# Redesigning a minibinder for PduM

The target is the microcompartment protein PduM, from Gammaproteobacteria.

Target sequence: MNQQTSTQIFVNGECANVQVKDLILGINHLMTQIEKPQLITVIRVILPDPFLLKALFSFDVSLPAIQTLFDAIAIGIKIELVVHRQLLPMLSVDSLVSLPVEITDHKGLPVEPITSSIIDYSDVALLEHCWLLTVDKPLVTYLAREHIQRHKISFITKKGGLANALGKNRWLRRRHTEN

Starting binder sequence: SDEDAALDTVDAGFTSEEIEEMLAKARKMLEEALAGDPDDEDNREFIRFIRRIINFAEKVLAGR

A model of the two together, with the target as the first chain:
Amino acid sequence: MNQQTSTQIFVNGECANVQVKDLILGINHLMTQIEKPQLITVIRVILPDPFLLKALFSFDVSLPAIQTLFDAIAIGIKIELVVHRQLLPMLSVDSLVSLPVEITDHKGLPVEPITSSIIDYSDVALLEHCWLLTVDKPLVTYLAREHIQRHKISFITKKGGLANALGKNRWLRRRHTEN
Amino acid sequence: SDEDAALDTVDAGFTSEEIEEMLAKARKMLEEALAGDPDDEDNREFIRFIRRIINFAEKVLAGR
Repeated sequence: MNQQTSTQIFVNGECANVQVKDLILGINHLMTQIEKPQLITVIRVILPDPFLLKALFSFDVSLPAIQTLFDAIAIGIKIELVVHRQLLPMLSVDSLVSLPVEITDHKGLPVEPITSSIIDYSDVALLEHCWLLTVDKPLVTYLAREHIQRHKISFITKKGGLANALGKNRWLRRRHTEN
Repeated sequence: SDEDAALDTVDAGFTSEEIEEMLAKARKMLEEALAGDPDDEDNREFIRFIRRIINFAEKVLAGR
């Protein structure tokens, strides 16, 4: 017997912390690697690479890792992605809101999507110390901008070559974000 | 291993054109990180991370 059965999924409370390797053999196999799998409500994917992210937001279920994540969503498990902050420009607000996933950077700062092209105070009033993921060139009101500066909220800046790398999902349309 | 899983994701899910498009973007991110602060631990960690991804994708293309 090889040592493959000794692979352990790190669990913190009701959250299973996984890597791509933990997702490739299907949801049933993943659950056998978790102590008390019936208690897990969150799967947290640690430091996914750009190809995994593109496949996920493209709904490419032909990939085993993506099928596993979609199977988890289908049974009510929440997905969290821990994304290196230098990969955040890859994200688009349209892609992020298309799936029931939450994102933090690698230091635990949440990524908050705002789909409105006008960002006013009510959009940011409850936010602090986070990243904002917005449409391109939003209009930010004076009170919203003051709150953003005061509470260490940062815009994800589209720089480098990865801006909108997730954007053109065949299935993802502007009409879906309007519903 | 993590390397095997990353190769499987890239090899199984992407055309050569898609891999080359992502590689161009990843190489630009690497160039920007190398031009950044060499003493920033987050930046050094990112450089190691993105280099591994570039190497995996290059291996997949080379095997095609």

Every structure and change in binding described here is a computed prediction, with no measurement to confirm it.

1. The first mutant is E45Q, in the binder's third helix. Its affinity is estimated to be far higher than that of the starting design. The glutamate only grazes target H84 and H106, while the glutamine settles against H84. The two side chains are nearly the same size, so removing the negative charge may be what helps. This mutant becomes the current lead.

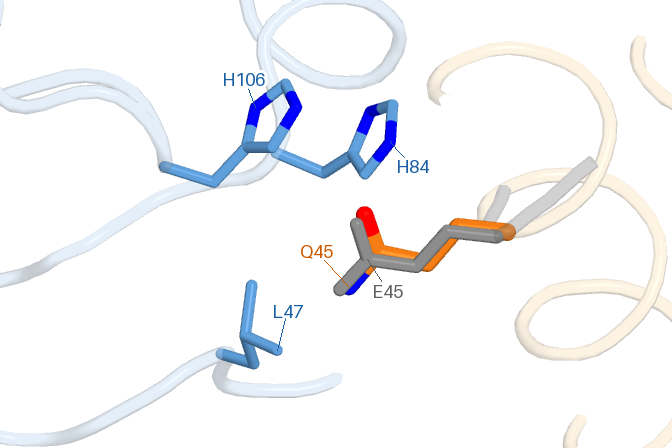
E45Q near target L47, H84 and H106, with the old side chain in gray, the new one in orange and target residues in blue. Throughout, dashed lines are the polar contacts of just the one model drawn; the description keeps to bonds found in a majority of the models.

2. Taken together, A12E, F14M, E18I and A26S give a mutant expected to bind about as tightly as the current lead. The binder repositions, losing a backbone hydrogen bond from A12 to target R175 and a salt bridge from E18 to target R173. In the binder's loop, M14 keeps target F51 and trades K54 for L63, while S26 brushes P50 and F51. Gains and losses may cancel, and nothing is carried forward.

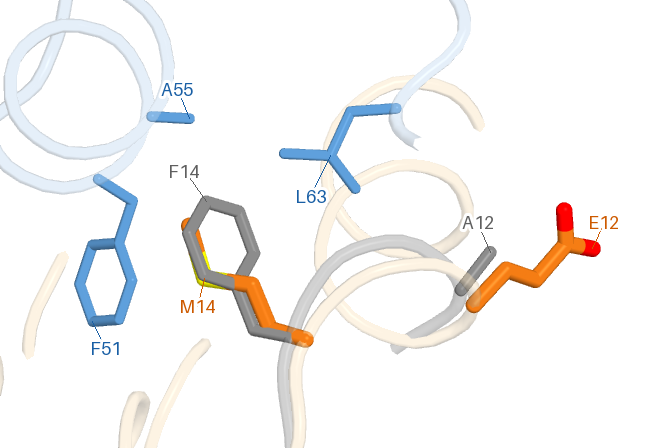
F14M and A12E with target F51, A55 and L63, the old binder overlaid on the new pose.

3. Relative to the current lead, F14Y, K25Q, D42E and I50V greatly weaken the predicted association. The mutant cannot be placed reliably on the target. In the lead, binder D42 hydrogen-bonds to target H84 and H106 and forms a salt bridge with K107, a network that a longer glutamate might not fit. But F14 also lies against target F51 and K54, and K25 against G161 and L162, so blame cannot be assigned.

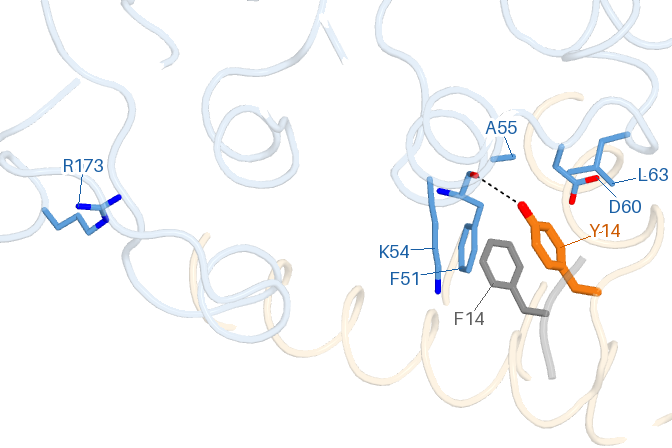
F14Y with target F51, K54, A55, D60, L63 and R173.

4. The predicted effect of F49L is that binding gets much weaker. From the third helix, the binder's phenylalanine rests against target D49 and L87, whereas leucine only skims L47, H84 and L87. A new salt bridge between binder E18 and target R170 does not make up the loss. Leucine is also hydrophobic, so this site probably needs the reach and flat face of the ring.

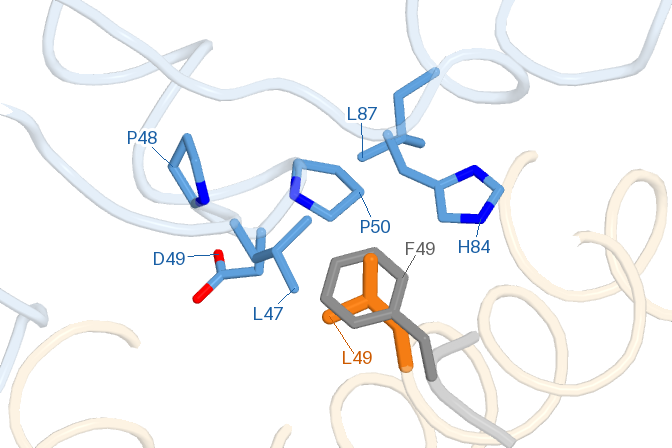
F49L among target L47, P48, D49, P50, H84 and L87.

5. A first look at E18N suggests that it hurts predicted binding badly. No dependable binding mode emerges. The substitution removes the charge that pairs the binder's second helix with target R173, yet mutant 2 loses that salt bridge too and holds level. Asparagine's poorer fit in helices could matter, but the contacts alone do not explain the drop.

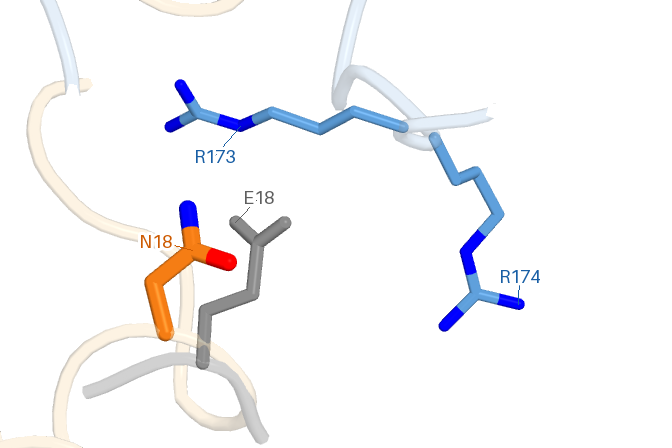
E18N overlaid on the earlier design's pose, with target R173 and R174.

6. The N43H mutant's affinity is estimated to be far below that of the current lead. Binder N43, in the third helix, hydrogen-bonds to target Q86, and with histidine there the complex becomes uncertain. Histidine can form hydrogen bonds too, but its bulkier ring presents them at different distances and angles, which may not suit this partner.

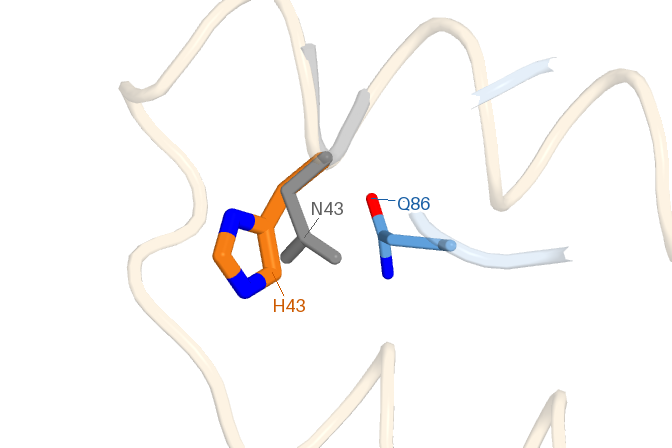
N43H overlaid on the earlier design's pose, with target Q86.

7. A mutant combining E18R, I19V, M29Q and F46Y is expected to bind much less tightly than the current lead. It finds no convincing position on the target. Binder residue 18 now carries the same charge as target R173, residue 19 offers less bulk to F51, and residue 29 turns polar beside L162. The ring at 46, which meets target H84, Q86 and L87, gains a hydroxyl. Any of these could contribute.

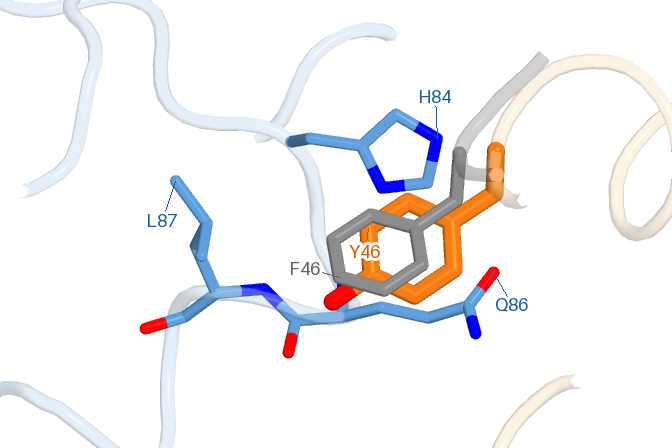
F46Y overlaid on the earlier design's pose, with target H84, Q86 and L87.

8. Relative to the current lead, A12R greatly strengthens the modelled association. Alanine, in the binder's first helix, offers a backbone hydrogen bond to target R175. Arginine instead stretches out against target L63 and P64. Both are nonpolar, so the benefit plausibly comes from the long side chain covering them while its charged tip stays in water. The new lead carries E45Q and A12R.

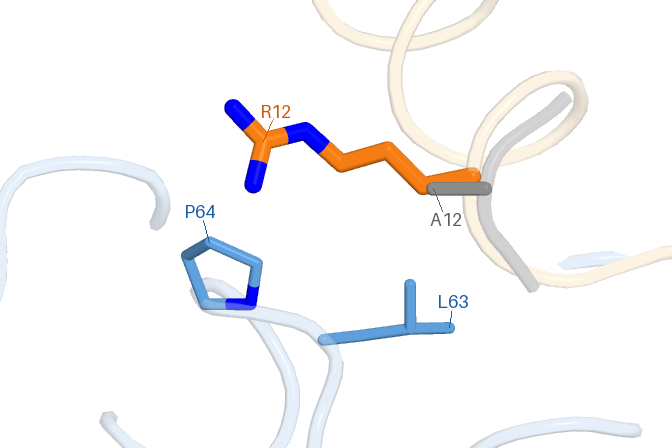
A12R with target L63 and P64.

9. The predicted effect of F46S is that binding gets much weaker. Binder F46 spans target H84, Q86 and L87, and a small, polar serine cannot cover the same surface. The mutant has no trustworthy bound structure, but as a lone substitution it suggests that this ring is an anchor for the third helix.

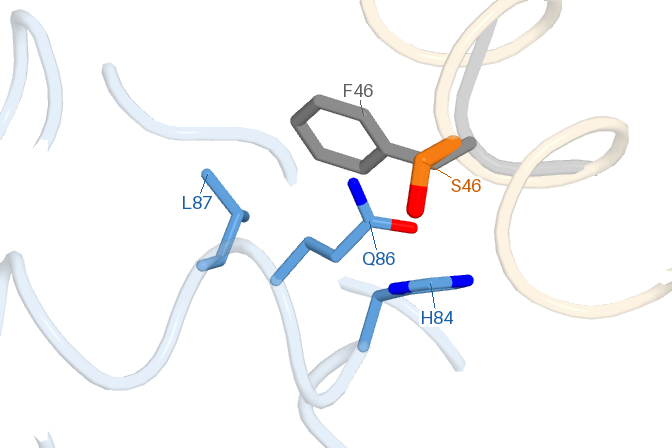
F46S overlaid on the earlier design's pose, with target H84, Q86 and L87.

10. On a quick pass, R12A, I19L, M22E and F49W together seem to hurt predicted binding severely. The binder's placement becomes unclear. R12A undoes the previous gain, and I19L reshapes a contact with target F51. M22E puts a charge where methionine lies against target P50, F51 and K54, while tryptophan may crowd L47, P50 and L87. Their separate costs are unknown.

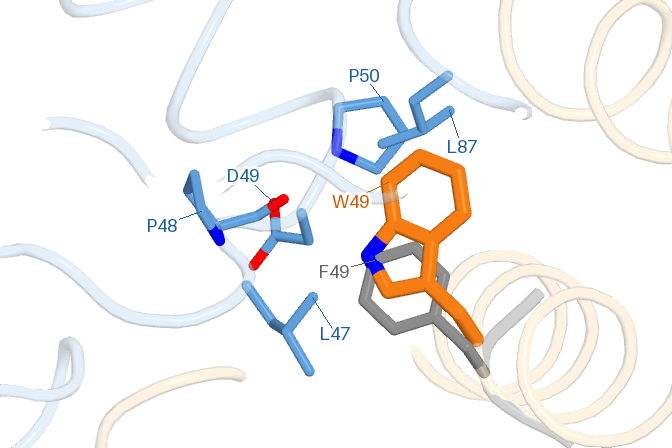
F49W overlaid on the earlier design's pose, with target L47, P48, D49, P50 and L87.

11. With R12K, R44Q, Q45E and F49L, affinity is estimated to be lower than that of the current lead. Binder K12 keeps the charge but only brushes target L63, and L49 again makes glancing contacts. Residue 44 stays clear of the target, and binder D42 loses a salt bridge to target R85. The restored E45 sits against target H84 just as glutamine does, so that contact alone probably does not explain mutant 1.

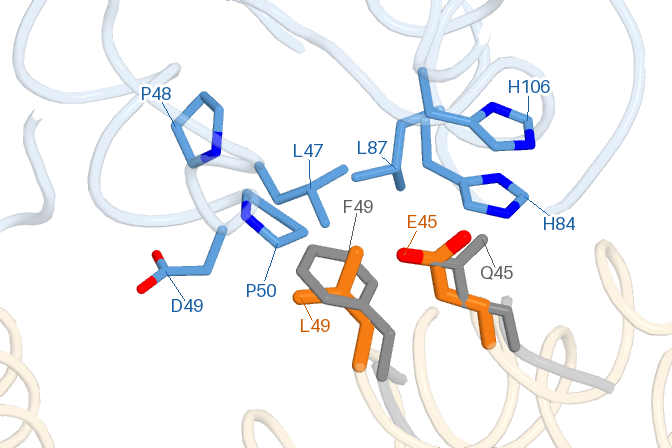
F49L and Q45E with target L47, P48, D49, P50, H84, L87 and H106.

12. Taken alone, the F56Y mutant is predicted to bind about as tightly as the current lead. Near the end of the third helix, phenylalanine touches target D49 and F51, while tyrosine keeps no lasting contact. Binder F49 picks up target D49, which may compensate. Position 56 appears less demanding than 46 or 49, and the lead stays as it is.

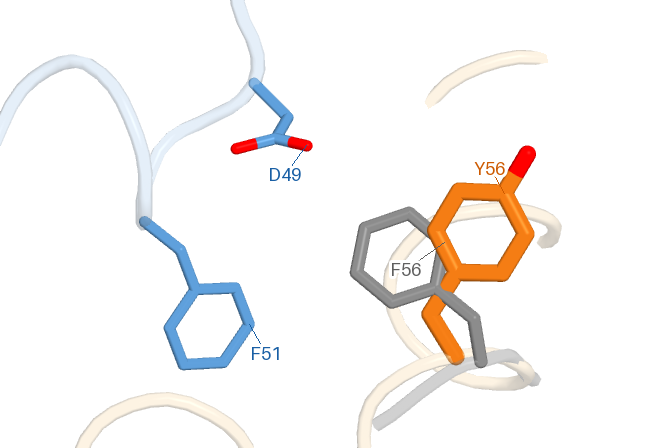
F56Y with target D49 and F51.

13. Relative to the current lead, V10F, K25Y, D42Y and F49H sharply weaken the predicted association. No reliable complex is found. Large rings replace binder V10, beside target F51, and K25, beside G161 and L162. D42Y removes the charge that pairs with target R85 and K107, and F49H brings a more polar ring to L47, P50 and L87. Crowding and lost pairing are both plausible causes.

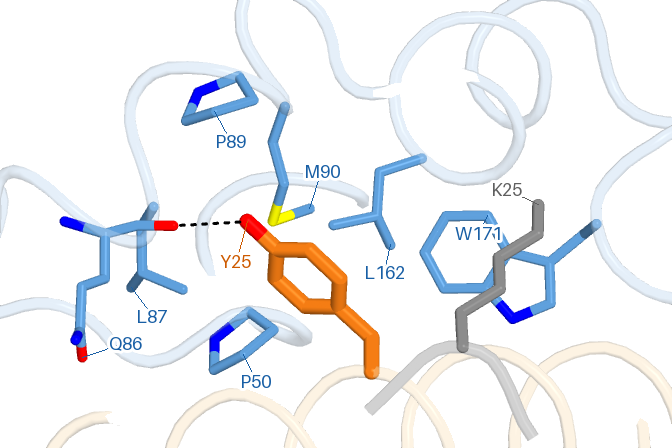
K25Y with target P50, Q86, L87, P89, M90, L162 and W171.

14. The expected effect of A5G, V10G, R12F and F56M is that binding gets much weaker. In a displaced binding mode, binder G5 loses target V20, K21 and I24, and G10 scarcely reaches F51. F12 keeps only target P64, M56 comes away, and binder D2 and K25 lose their contacts too. Glycines remove side-chain surface and tend to loosen helices, so the first helix may be the trouble.

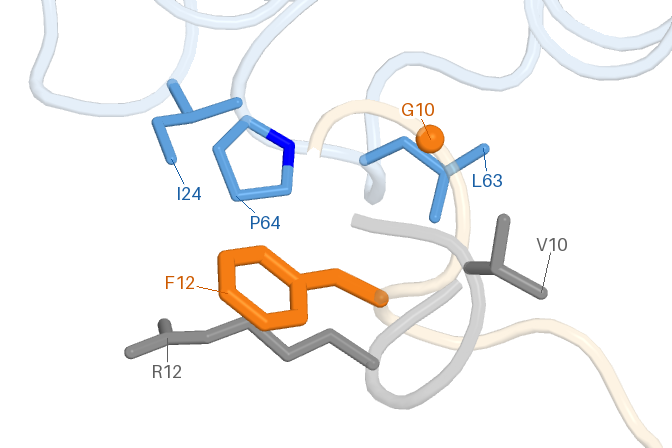
R12F and V10G with target I24, L63 and P64, the old binder overlaid on the new pose.

15. At a glance, K28E seems neutral for predicted binding. The lysine in the binder's second helix leans on target G161, and glutamate only grazes it. Binder D42 also loses its salt bridge to target R85. With so little effect from a charge reversal, neither interaction looks essential. The lead is unchanged.

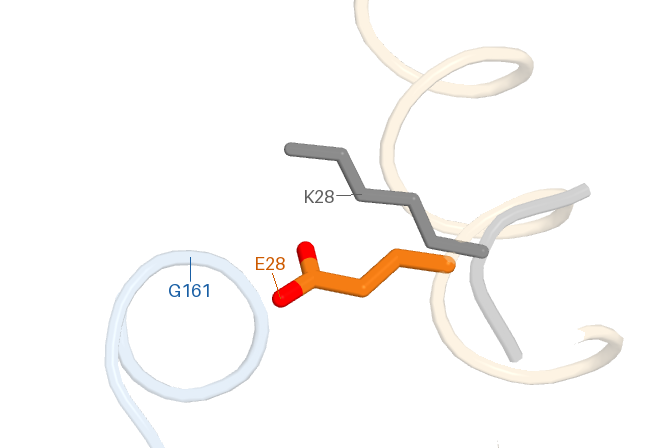
K28E with target G161.

16. The mutant with T9I, K25Q, A26L and F56Y has an estimated affinity higher than that of the current lead. Binder T9 only skirts the target, but isoleucine nestles against F51 and L52, and L26 reaches P50 where alanine makes no lasting contact. Q25 gives up target G161 and L162 for a light touch on M90, and Y56 again disengages. Binder R12 also loses target L63, M29 loses L162, and D42 loses R85. Since F56Y alone is neutral, the added hydrophobic contact is a reasonable explanation, though none of the other three is tested singly. All four join the lead.

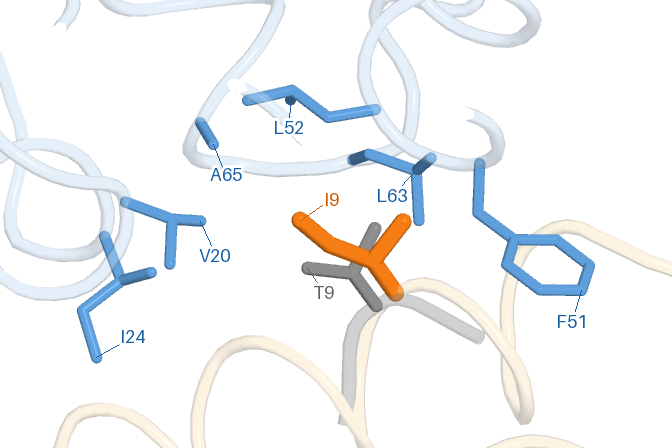
T9I with target V20, I24, F51, L52, L63 and A65.

17. On its own, the E21F mutant is expected to bind about as tightly as the current lead. The glutamate in the binder's second helix has no stable partner on the target. Phenylalanine reaches target A165 and W171, and binder M29 regains L162. These extra contacts bring no clear predicted benefit, perhaps because they lie at the margin of the site, and the substitution is not kept.

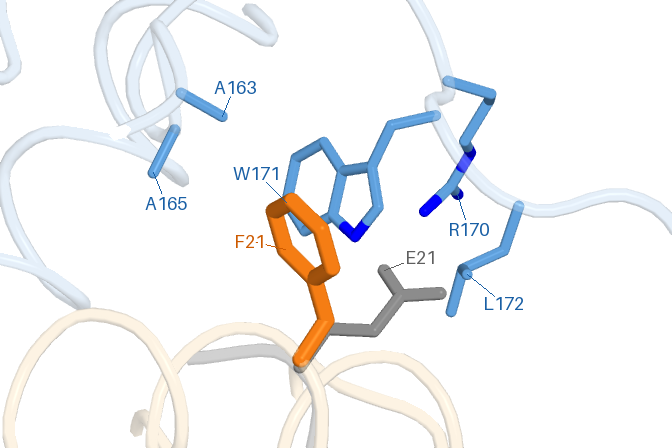
E21F with target A163, A165, R170, W171 and L172.

The best design overall is mutant 16, which carries T9I, A12R, K25Q, A26L, E45Q and F56Y and is predicted to bind far better than the starting design.

Final binder sequence: SDEDAALDIVDRGFTSEEIEEMLAQLRKMLEEALAGDPDDEDNRQFIRFIRRIINYAEKVLAGR

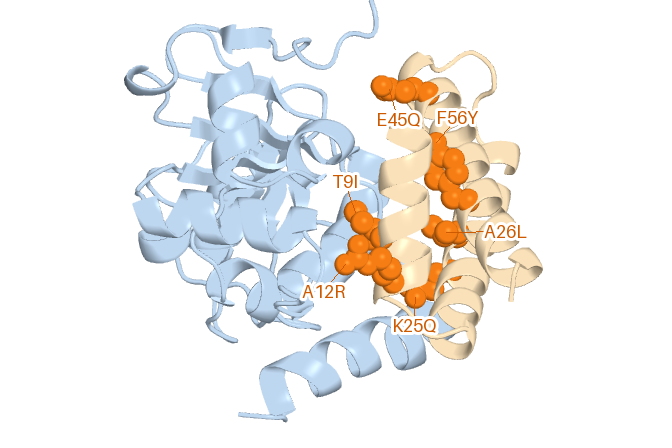
The final complex, with the target in pale blue, the binder in pale orange and side chains that differ from the start as orange spheres.

So what does PduM want from a binder? The predictions favor hydrophobic cover around target P50, F51 and L52, supplied by binder I9, V10, F14, I19, M22, L26, I53 and A57. The evidence for this patch comes from the modelled contacts and from combined substitutions. Beside it, they favor phenylalanines at binder positions 46 and 49, against target H84, Q86 and L87 and against D49, P50 and L87, respectively.

Among polar residues, the predictions favor arginine at binder position 12, reaching target P64, and neutral glutamine over glutamate at 45. They support keeping binder N43 for its hydrogen bond to target Q86. Binder D42, paired with target H84, H106 and K107, also looks worth keeping, although it is never changed alone.

The clearest things to avoid, each predicted to be costly by itself, are serine at binder position 46, leucine at 49, histidine at 43 and asparagine at 18. Glycines in the first helix and a charge at 22 are suspect on weaker evidence. Binder positions 21, 28 and 56 accept the single substitutions tried there with little predicted gain or loss.